Mutating a minibinder against a BLUF domain protein

The target was a BLUF domain-containing protein from Polymorphobacter, and the sequence used may be just one domain of it.

Target sequence: MIQLAYRSTSIVDDGSSTFFITLAEIFEKSLINNAKRKITGVLAFNSGRFVQILEGAASDVDPMLATITTDRRHSGIHIMSRQSVGARSFGAWSMAFVGGGTSAGTIMNLLAECDPSSDAYRTAIGGLAKCIG

The starting design was an 89-residue minibinder: SKEKFKPLFSSLISFIPNSSDSDEYKKFERQANRFVHQLRKRYSKDDKKLRKELLKFLRELAKFFSNSNDSKERELFRPFFFAVLSVLA

Predicted complex (target, then binder):
Amino acid sequence: MIQLAYRSTSIVDDGSSTFFITLAEIFEKSLINNAKRKITGVLAFNSGRFVQILEGAASDVDPMLATITTDRRHSGIHIMSRQSVGARSFGAWSMAFVGGGTSAGTIMNLLAECDPSSDAYRTAIGGLAKCIG
Amino acid sequence: SKEKFKPLFSSLISFIPNSSDSDEYKKFERQANRFVHQLRKRYSKDDKKLRKELLKFLRELAKFFSNSNDSKERELFRPFFFAVLSVLA
């Protein structure tokens, strides 16, 4: 089982008139696609930036990433990590959502900056999971 | 199980502020919080039909607020929108 994390910049500013519609479309597509492939994960949004984490079999996750990289609603996609994991961190959700808040923004920055093999990265993953709800 | 979300949708729309009056904003916030509370109580992740209907509802409401140049309306809608997405997860 792998855990893949990437970040991207939204092509729609969060003050834009199309922001809410664009985010709803991204979220809905993620739910549908993840459910089809037994992928679990989280979509985090803060200050015009996305972090998405996907968990599942490599044969399911890797093709999903290819689909996401052609999605016009994302830009500036950067792979932060791709790691083998023993257990899912977001297994209760086909796609959880975390939006807003100072804690989630700080955690998103840590995930982008930390070495994925570090304890700080693992702590940040756990912290993000605690922001769900 | 709220497969009949039209009454909830209509009720919430009726409380969308028509002015910058703080009482109208407080009214909308209360109704939006009630809506989210009912979703948390009655929504099941396994009910894919209901989730699809709620996402349609959310997009229609987003279109309504997108026609506003009033940033306070968007600020009012943002936490409600995020709360609904979190429940639908």

The site combined a helical stretch of the target, including Phe20, Leu23, Ala24, Phe27, Glu28 and Leu31, with strand residues Phe45, Ala96, Phe97 and Gly99. Loops carrying the target's Asp14, Ser17 and Ala92 lay alongside. The binder faced this surface mainly with its third and fourth helices.

At each step, a script made one mutation in the best design so far. All structures and outcomes came from computation, and none was measured at the bench.

1. Ala89Ser changed the binder's last residue, which rested against the target's Phe27 and Ala96. For this variant, we'd expect stronger binding than for the starting design. Ser89 gave up Phe27, stayed against Ala96 and formed a hydrogen bond to the backbone of the target's Phe97. That bond probably anchored the binder's tip to the strand, and the mutation was carried forward.

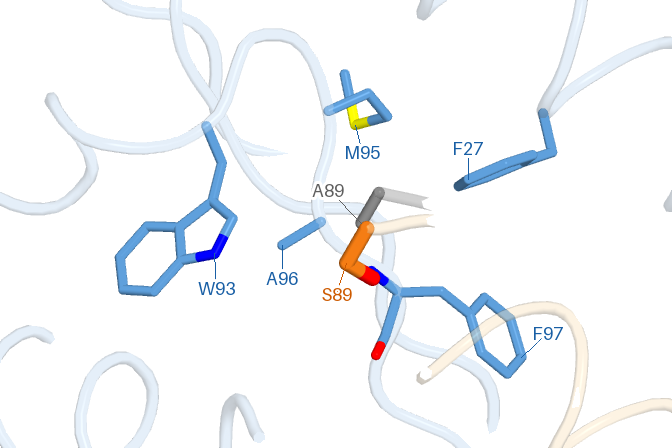
Ala89Ser near the target's Phe27, Ala96 and Phe97, with the old side chain in gray, the new one in orange and target residues in blue. Each close-up shows one of several predicted models, with close polar atoms joined by dashes; a bond that most other predictions lack is treated as absent in the text.

2. Phe81Val shrank a fourth-helix residue that lay across the target's Phe20, Leu23 and Ala24. Introducing it sharply lowered the predicted affinity. Val81 reached only Phe20, and the binder's Phe65 and Arg74 lost their contacts with that ring. A short, branched side chain apparently could not cover the hydrophobic patch that phenylalanine had spanned.

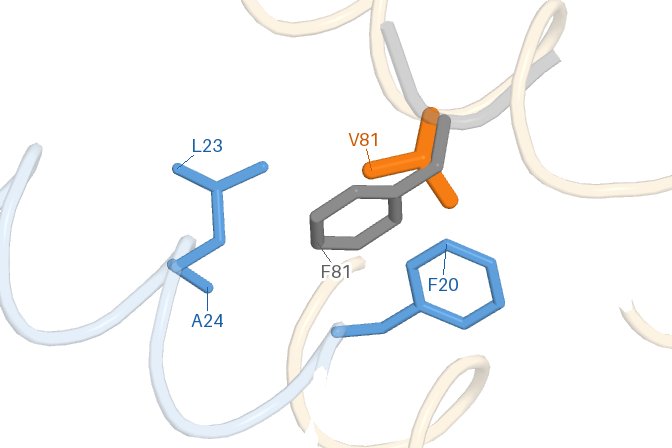
Phe81Val with the target's Phe20, Leu23 and Ala24.

3. Ser86Ala removed a hydroxyl from a fourth-helix residue that only grazed the target's Phe97 and Gly133. After this mutation, computed affinity was level with the best design so far. Ala86 still brushed Phe97, suggesting that the hydroxyl had been adding little. Serine stayed.

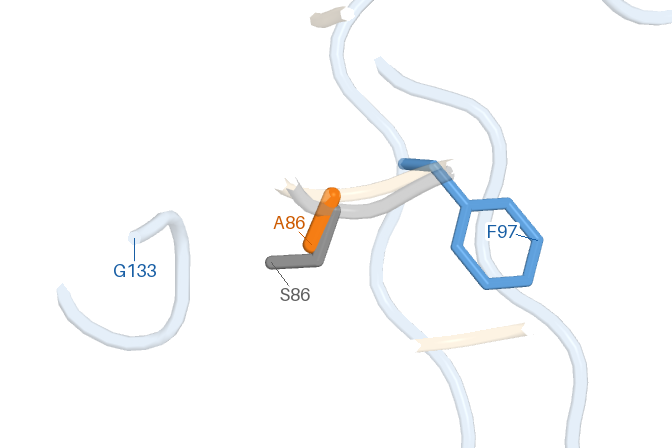
Ser86Ala with the target's Phe97 and Gly133.

4. Leu85Ala trimmed a fourth-helix side chain nestled against the target's Leu23, Phe27 and Phe97. We'd expect this variant to bind far more weakly than the best design so far. Ala85 still met both rings but no longer reached Leu23, and the binder's Phe82 lost touch with Leu23 too. The lone methyl group likely left a gap in the hydrophobic middle of the interface.

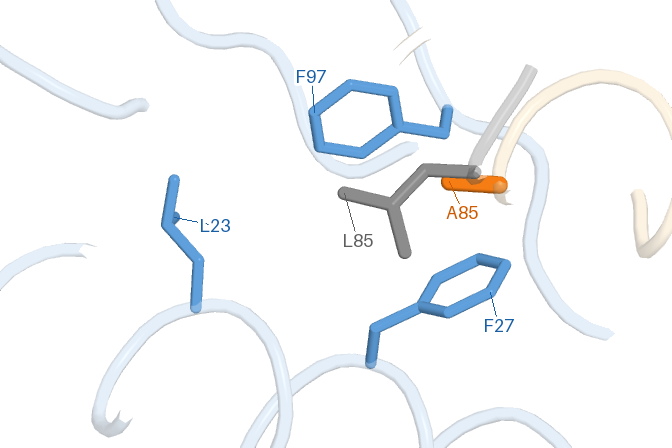
Leu85Ala with the target's Leu23, Phe27 and Phe97.

5. Leu55Lys put a charge on the third helix, where leucine had leaned on the target's Phe27, Glu28 and Leu31. The mutation lowered the modelled affinity. Lys55 lost Phe27 and made only glancing contact with the other two, forming no salt bridge with Glu28. This spot seemed to reward nonpolar packing more than a potential charge partner.

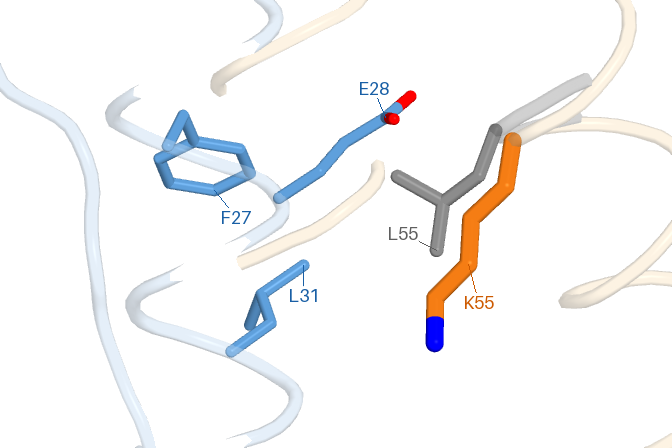
Leu55Lys with the target's Phe27, Glu28 and Leu31.

6. Lys45Glu reversed the charge of a binder loop residue that hydrogen-bonded to the backbone of the target's Ala92. The result was a predicted loss in affinity relative to the best design so far. Glu45 found no lasting contact with the target. Lysine can donate a hydrogen bond to a backbone carbonyl and glutamate normally cannot, which may explain the drop.

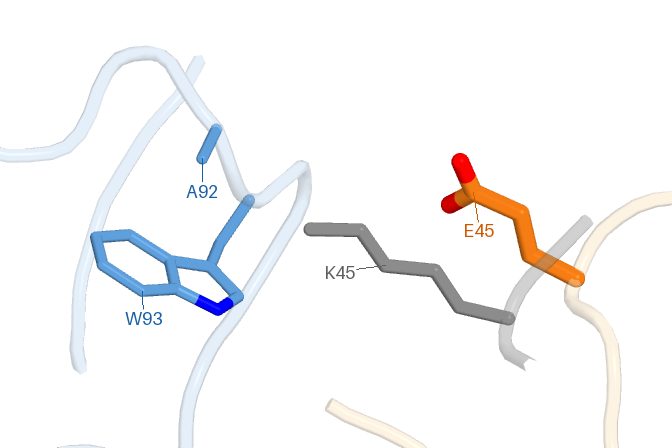
Lys45Glu with the target's Ala92 and Trp93.

7. Arg59Asn replaced a third-helix arginine that lay against the target's Glu28 and formed a salt bridge with it. For this variant, we'd expect weaker binding than for the best design so far. Asn59 just skimmed the target's Ala24, and the binder's Arg78 stopped packing against the target's Asp14. The missing salt bridge was an obvious suspect, though one substitution could not establish that.

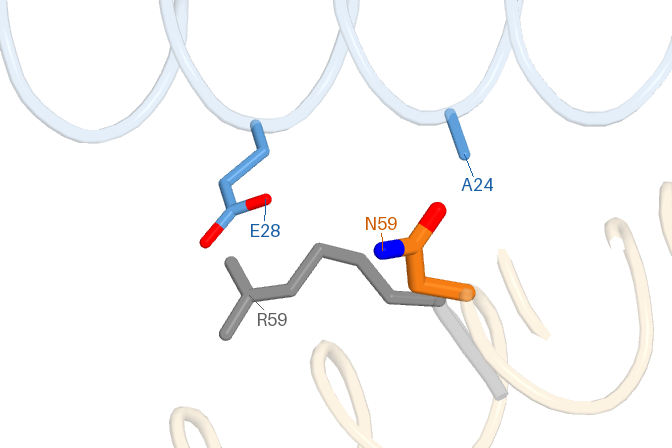
Arg59Asn with the target's Ala24 and Glu28.

8. Leu85Gln placed a polar side chain of similar size where leucine touched the target's Leu23, Phe27 and Phe97. Introducing it reduced the predicted affinity. Gln85 kept both rings but lost Leu23, and the binder shifted on the target, shedding contacts elsewhere. Glutamine cost less than alanine had, so bulk probably helped here, although an amide was a poor match for such oily surroundings.

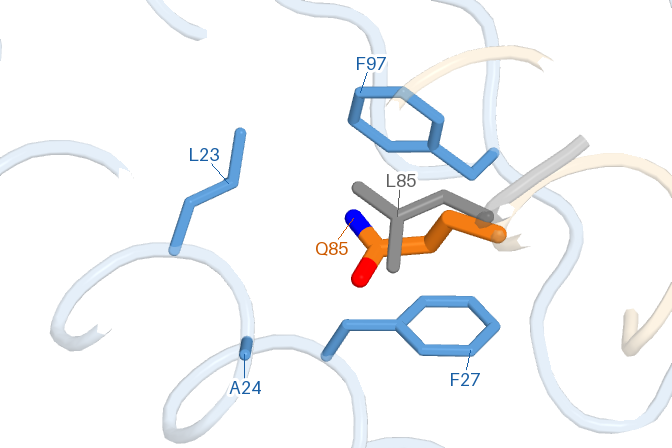
Leu85Gln with the target's Leu23, Ala24, Phe27 and Phe97.

9. Lys63Arg exchanged one positive residue for another on the third helix, where lysine rested on the target's Ile21. Afterward, computed affinity matched that of the best design so far. Arg63 touched Ile21 only lightly, suggesting that this contact was not very demanding. Lysine was retained.

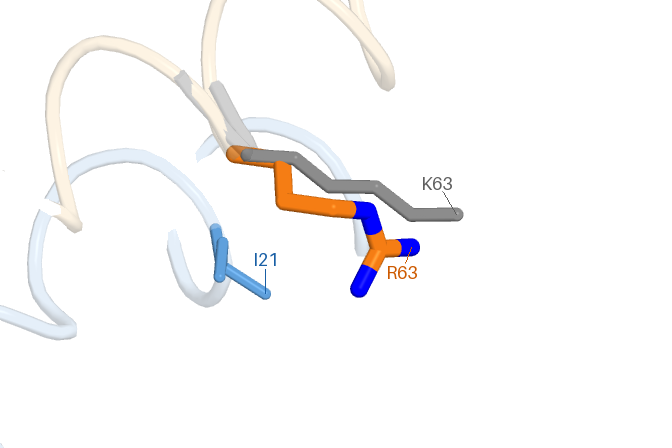
Lys63Arg with the target's Ile21.

10. Arg59Asp reversed the charge of the residue salt-bridged to the target's Glu28. We'd expect this variant to bind on par with the best design so far, and it was not adopted. Asp59 sat close to the like charge of Glu28, while the binder's Arg51 and Leu58 gained contacts with the target's Leu31 and Glu28, respectively. Those may have compensated, but the contacts did not clearly explain why aspartate was tolerated when asparagine was not. The salt bridge, at least, appeared dispensable.

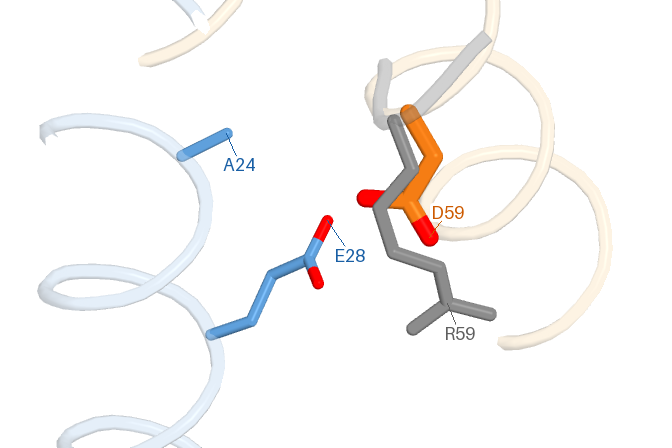
Arg59Asp with the target's Ala24 and Glu28.

11. Leu58Gln added polarity to a third-helix position that sat against the target's Ala24. The mutation left predicted affinity about the same. Gln58 kept that contact and hydrogen-bonded to the Ala24 backbone, while the binder's Ser66 and Arg78 lost packing against the target's Ile21 and Asp14. Gains and losses may have cancelled, and leucine stayed.

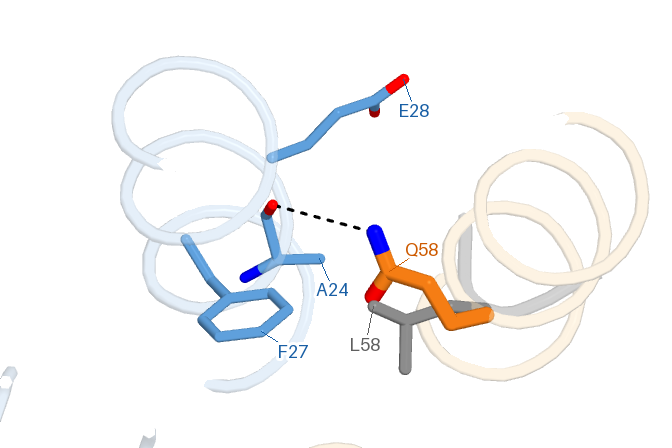
Leu58Gln with the target's Ala24, Phe27 and Glu28.

12. Ala62Gly removed a third-helix methyl group that touched the target's Phe20 and Ile21. After this mutation, the binder showed a predicted gain in affinity over the best design so far. Gly62 hardly met Phe20, and several other contacts lapsed, but the binder's Arg51 and Arg59 picked up the target's Leu31 and Ala24. Glycine usually destabilizes a helix; here it may have let the two surfaces settle differently, though the contacts gave no firm explanation. It joined Ser89 in the design.

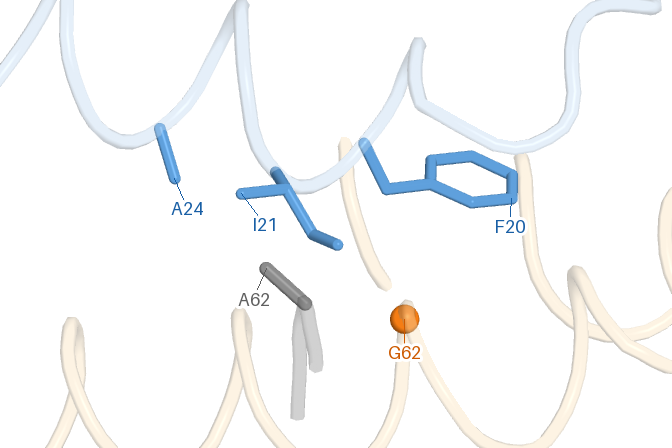
Ala62Gly with the target's Phe20, Ile21 and Ala24.

13. Ser66Thr added a methyl to a third-helix serine that nestled against the target's Ser17 and hydrogen-bonded to its backbone. For this variant, we'd expect binding to be weaker than for the best design so far. Thr66 kept that bond and added a backbone-to-backbone one. Nearby contacts were reshuffled, however, with the binder's Arg59, Lys63 and Phe77 losing the target's Ala24, Ile21 and Phe20. The branched side chain perhaps disturbed the fit by more than the extra bond repaid.

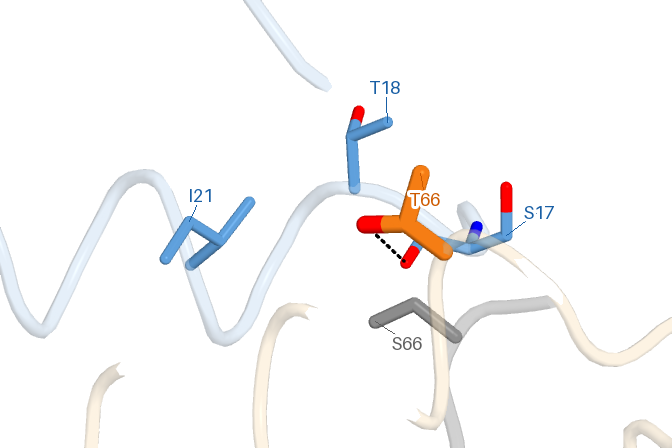
Ser66Thr with the target's Ser17, Thr18 and Ile21, the old binder laid onto the new pose.

14. Phe82Tyr added a hydroxyl to a fourth-helix ring that contacted the target's Phe19, Phe45, Phe97 and Gly99. Introducing it kept the modelled affinity roughly unchanged. Tyr82 held Phe97 and Gly99 but traded Phe19 and Phe45 for the target's Gly100. Either ring seemed able to cover this part of the strand, and phenylalanine remained.

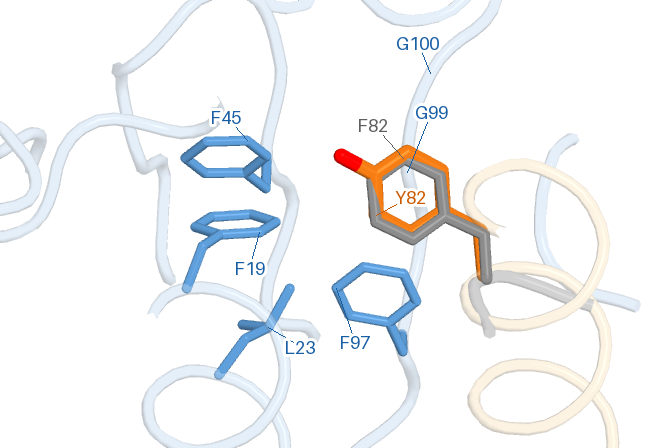
Phe82Tyr with the target's Phe19, Phe45, Phe97, Gly99 and Gly100.

15. Arg78Asn shortened a fourth-helix residue that formed a salt bridge with the target's Asp14 and lay against its Phe20. A predicted loss in affinity followed, relative to the best design so far. Asn78 still touched Phe20 but had no partnership with Asp14. Arginine's reach and positive charge probably helped secure that acidic loop.

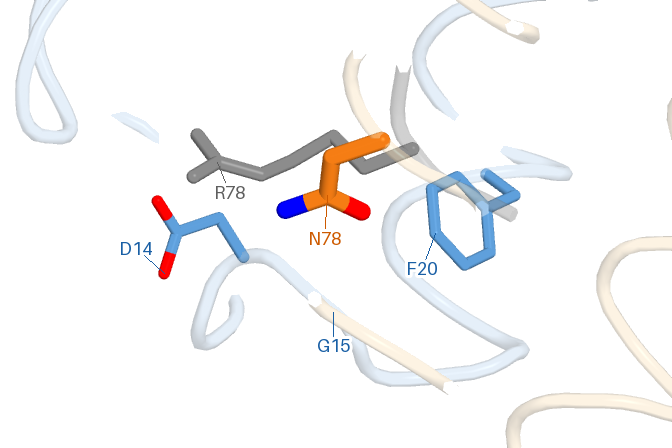
Arg78Asn with the target's Asp14, Gly15 and Phe20.

16. Leu55Phe enlarged a third-helix residue that now rested on the target's Phe27 and Glu28. We'd expect this variant to bind more strongly than the best design so far. Phe55 kept both contacts and spread to the target's Ala24 and Leu31, while the binder's Arg59 and Arg51 let go of those residues. Together with the lysine result, this suggested that the position favored a broad nonpolar surface. The mutation was carried forward.

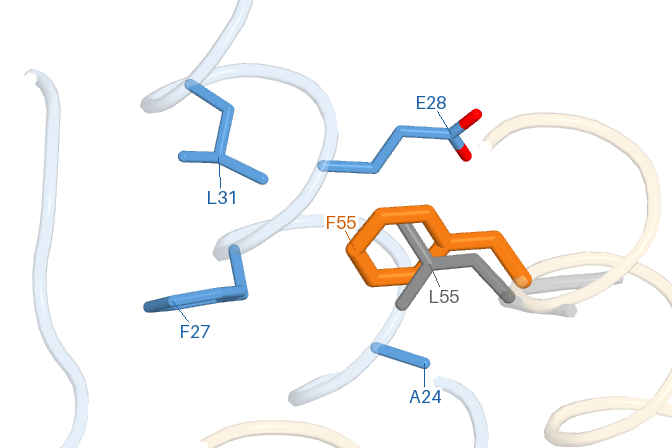
Leu55Phe with the target's Ala24, Phe27, Glu28 and Leu31.

17. Phe65Ala removed a third-helix ring that had no consistent contact with the target in the best design so far. The mutation lowered the predicted affinity. Ala65 actually touched the target's Phe20, although the binder's Lys63 lost the target's Ile21. The ring may have been supporting the binder's own fold, something the interface contacts could not show.

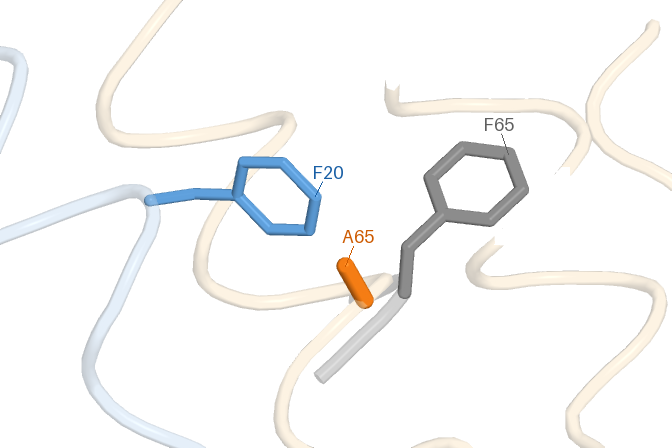
Phe65Ala with the target's Phe20.

18. Lys6Leu changed a first-helix residue with no lasting contact with the target. After this mutation, computed affinity was about equal to that of the best design so far. Leu6 also stayed clear of the target, which likely explained the lack of effect, and it was not kept.

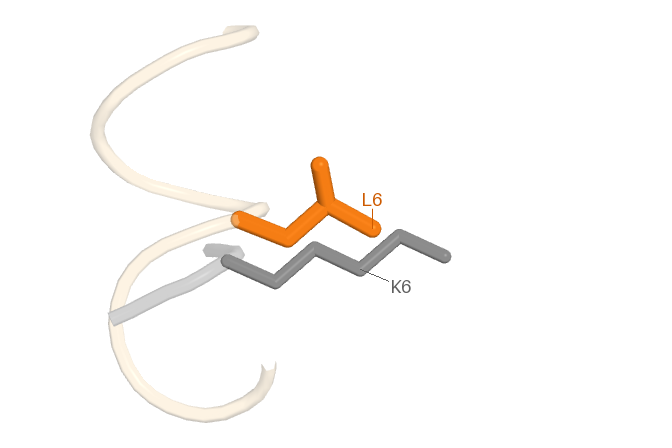
Lys6Leu, with no target residue close enough to be drawn.

The best design overall emerged at step 16 and carried Leu55Phe + Ala62Gly + Ala89Ser. It was predicted to bind far better than the starting design, with a confidently modelled interface.

Final sequence: SKEKFKPLFSSLISFIPNSSDSDEYKKFERQANRFVHQLRKRYSKDDKKLRKELFKFLRELGKFFSNSNDSKERELFRPFFFAVLSVLS

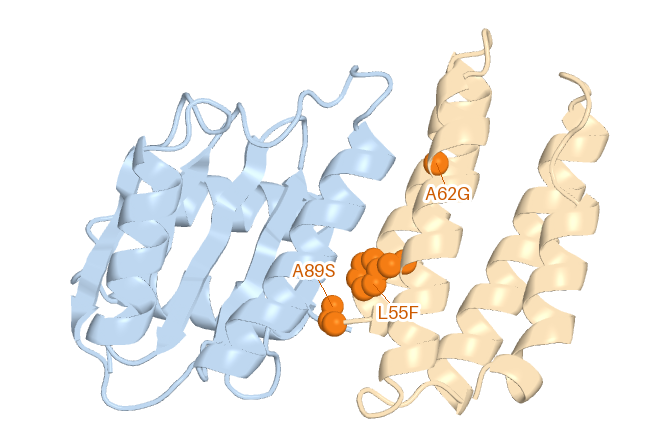
The whole final complex, with the target in pale blue, the binder in pale orange and side chains that differ from the start as orange spheres.

For this target, the predictions favored, above all, large hydrophobic side chains over its helical patch and neighboring strand. The binder's Phe81 covered the target's Phe20, Leu23 and Ala24, while the binder's Leu85 bridged the target's Leu23, Phe27 and Phe97. Phenylalanine at binder position 55 extended that cover to the target's Leu31, and either phenylalanine or tyrosine served at position 82. Glycine was preferred to alanine at 62, and Phe65 was worth keeping despite its lack of steady target contact.

Around that core, the predictions favored well-placed polar groups: the binder's Lys45, Ser66 and Ser89 for the target's backbone at Ala92, Ser17 and Phe97, and the binder's Arg78 for the target's Asp14. Binder positions 6, 58, 63 and 86 tolerated the substitutions tried, while 59 gave mixed results. The changes to avoid, by these predictions, were shrinking 81 or 85 above all, followed by glutamine at 85, lysine at 55, glutamate at 45, alanine at 65, threonine at 66 and asparagine at 59 or 78.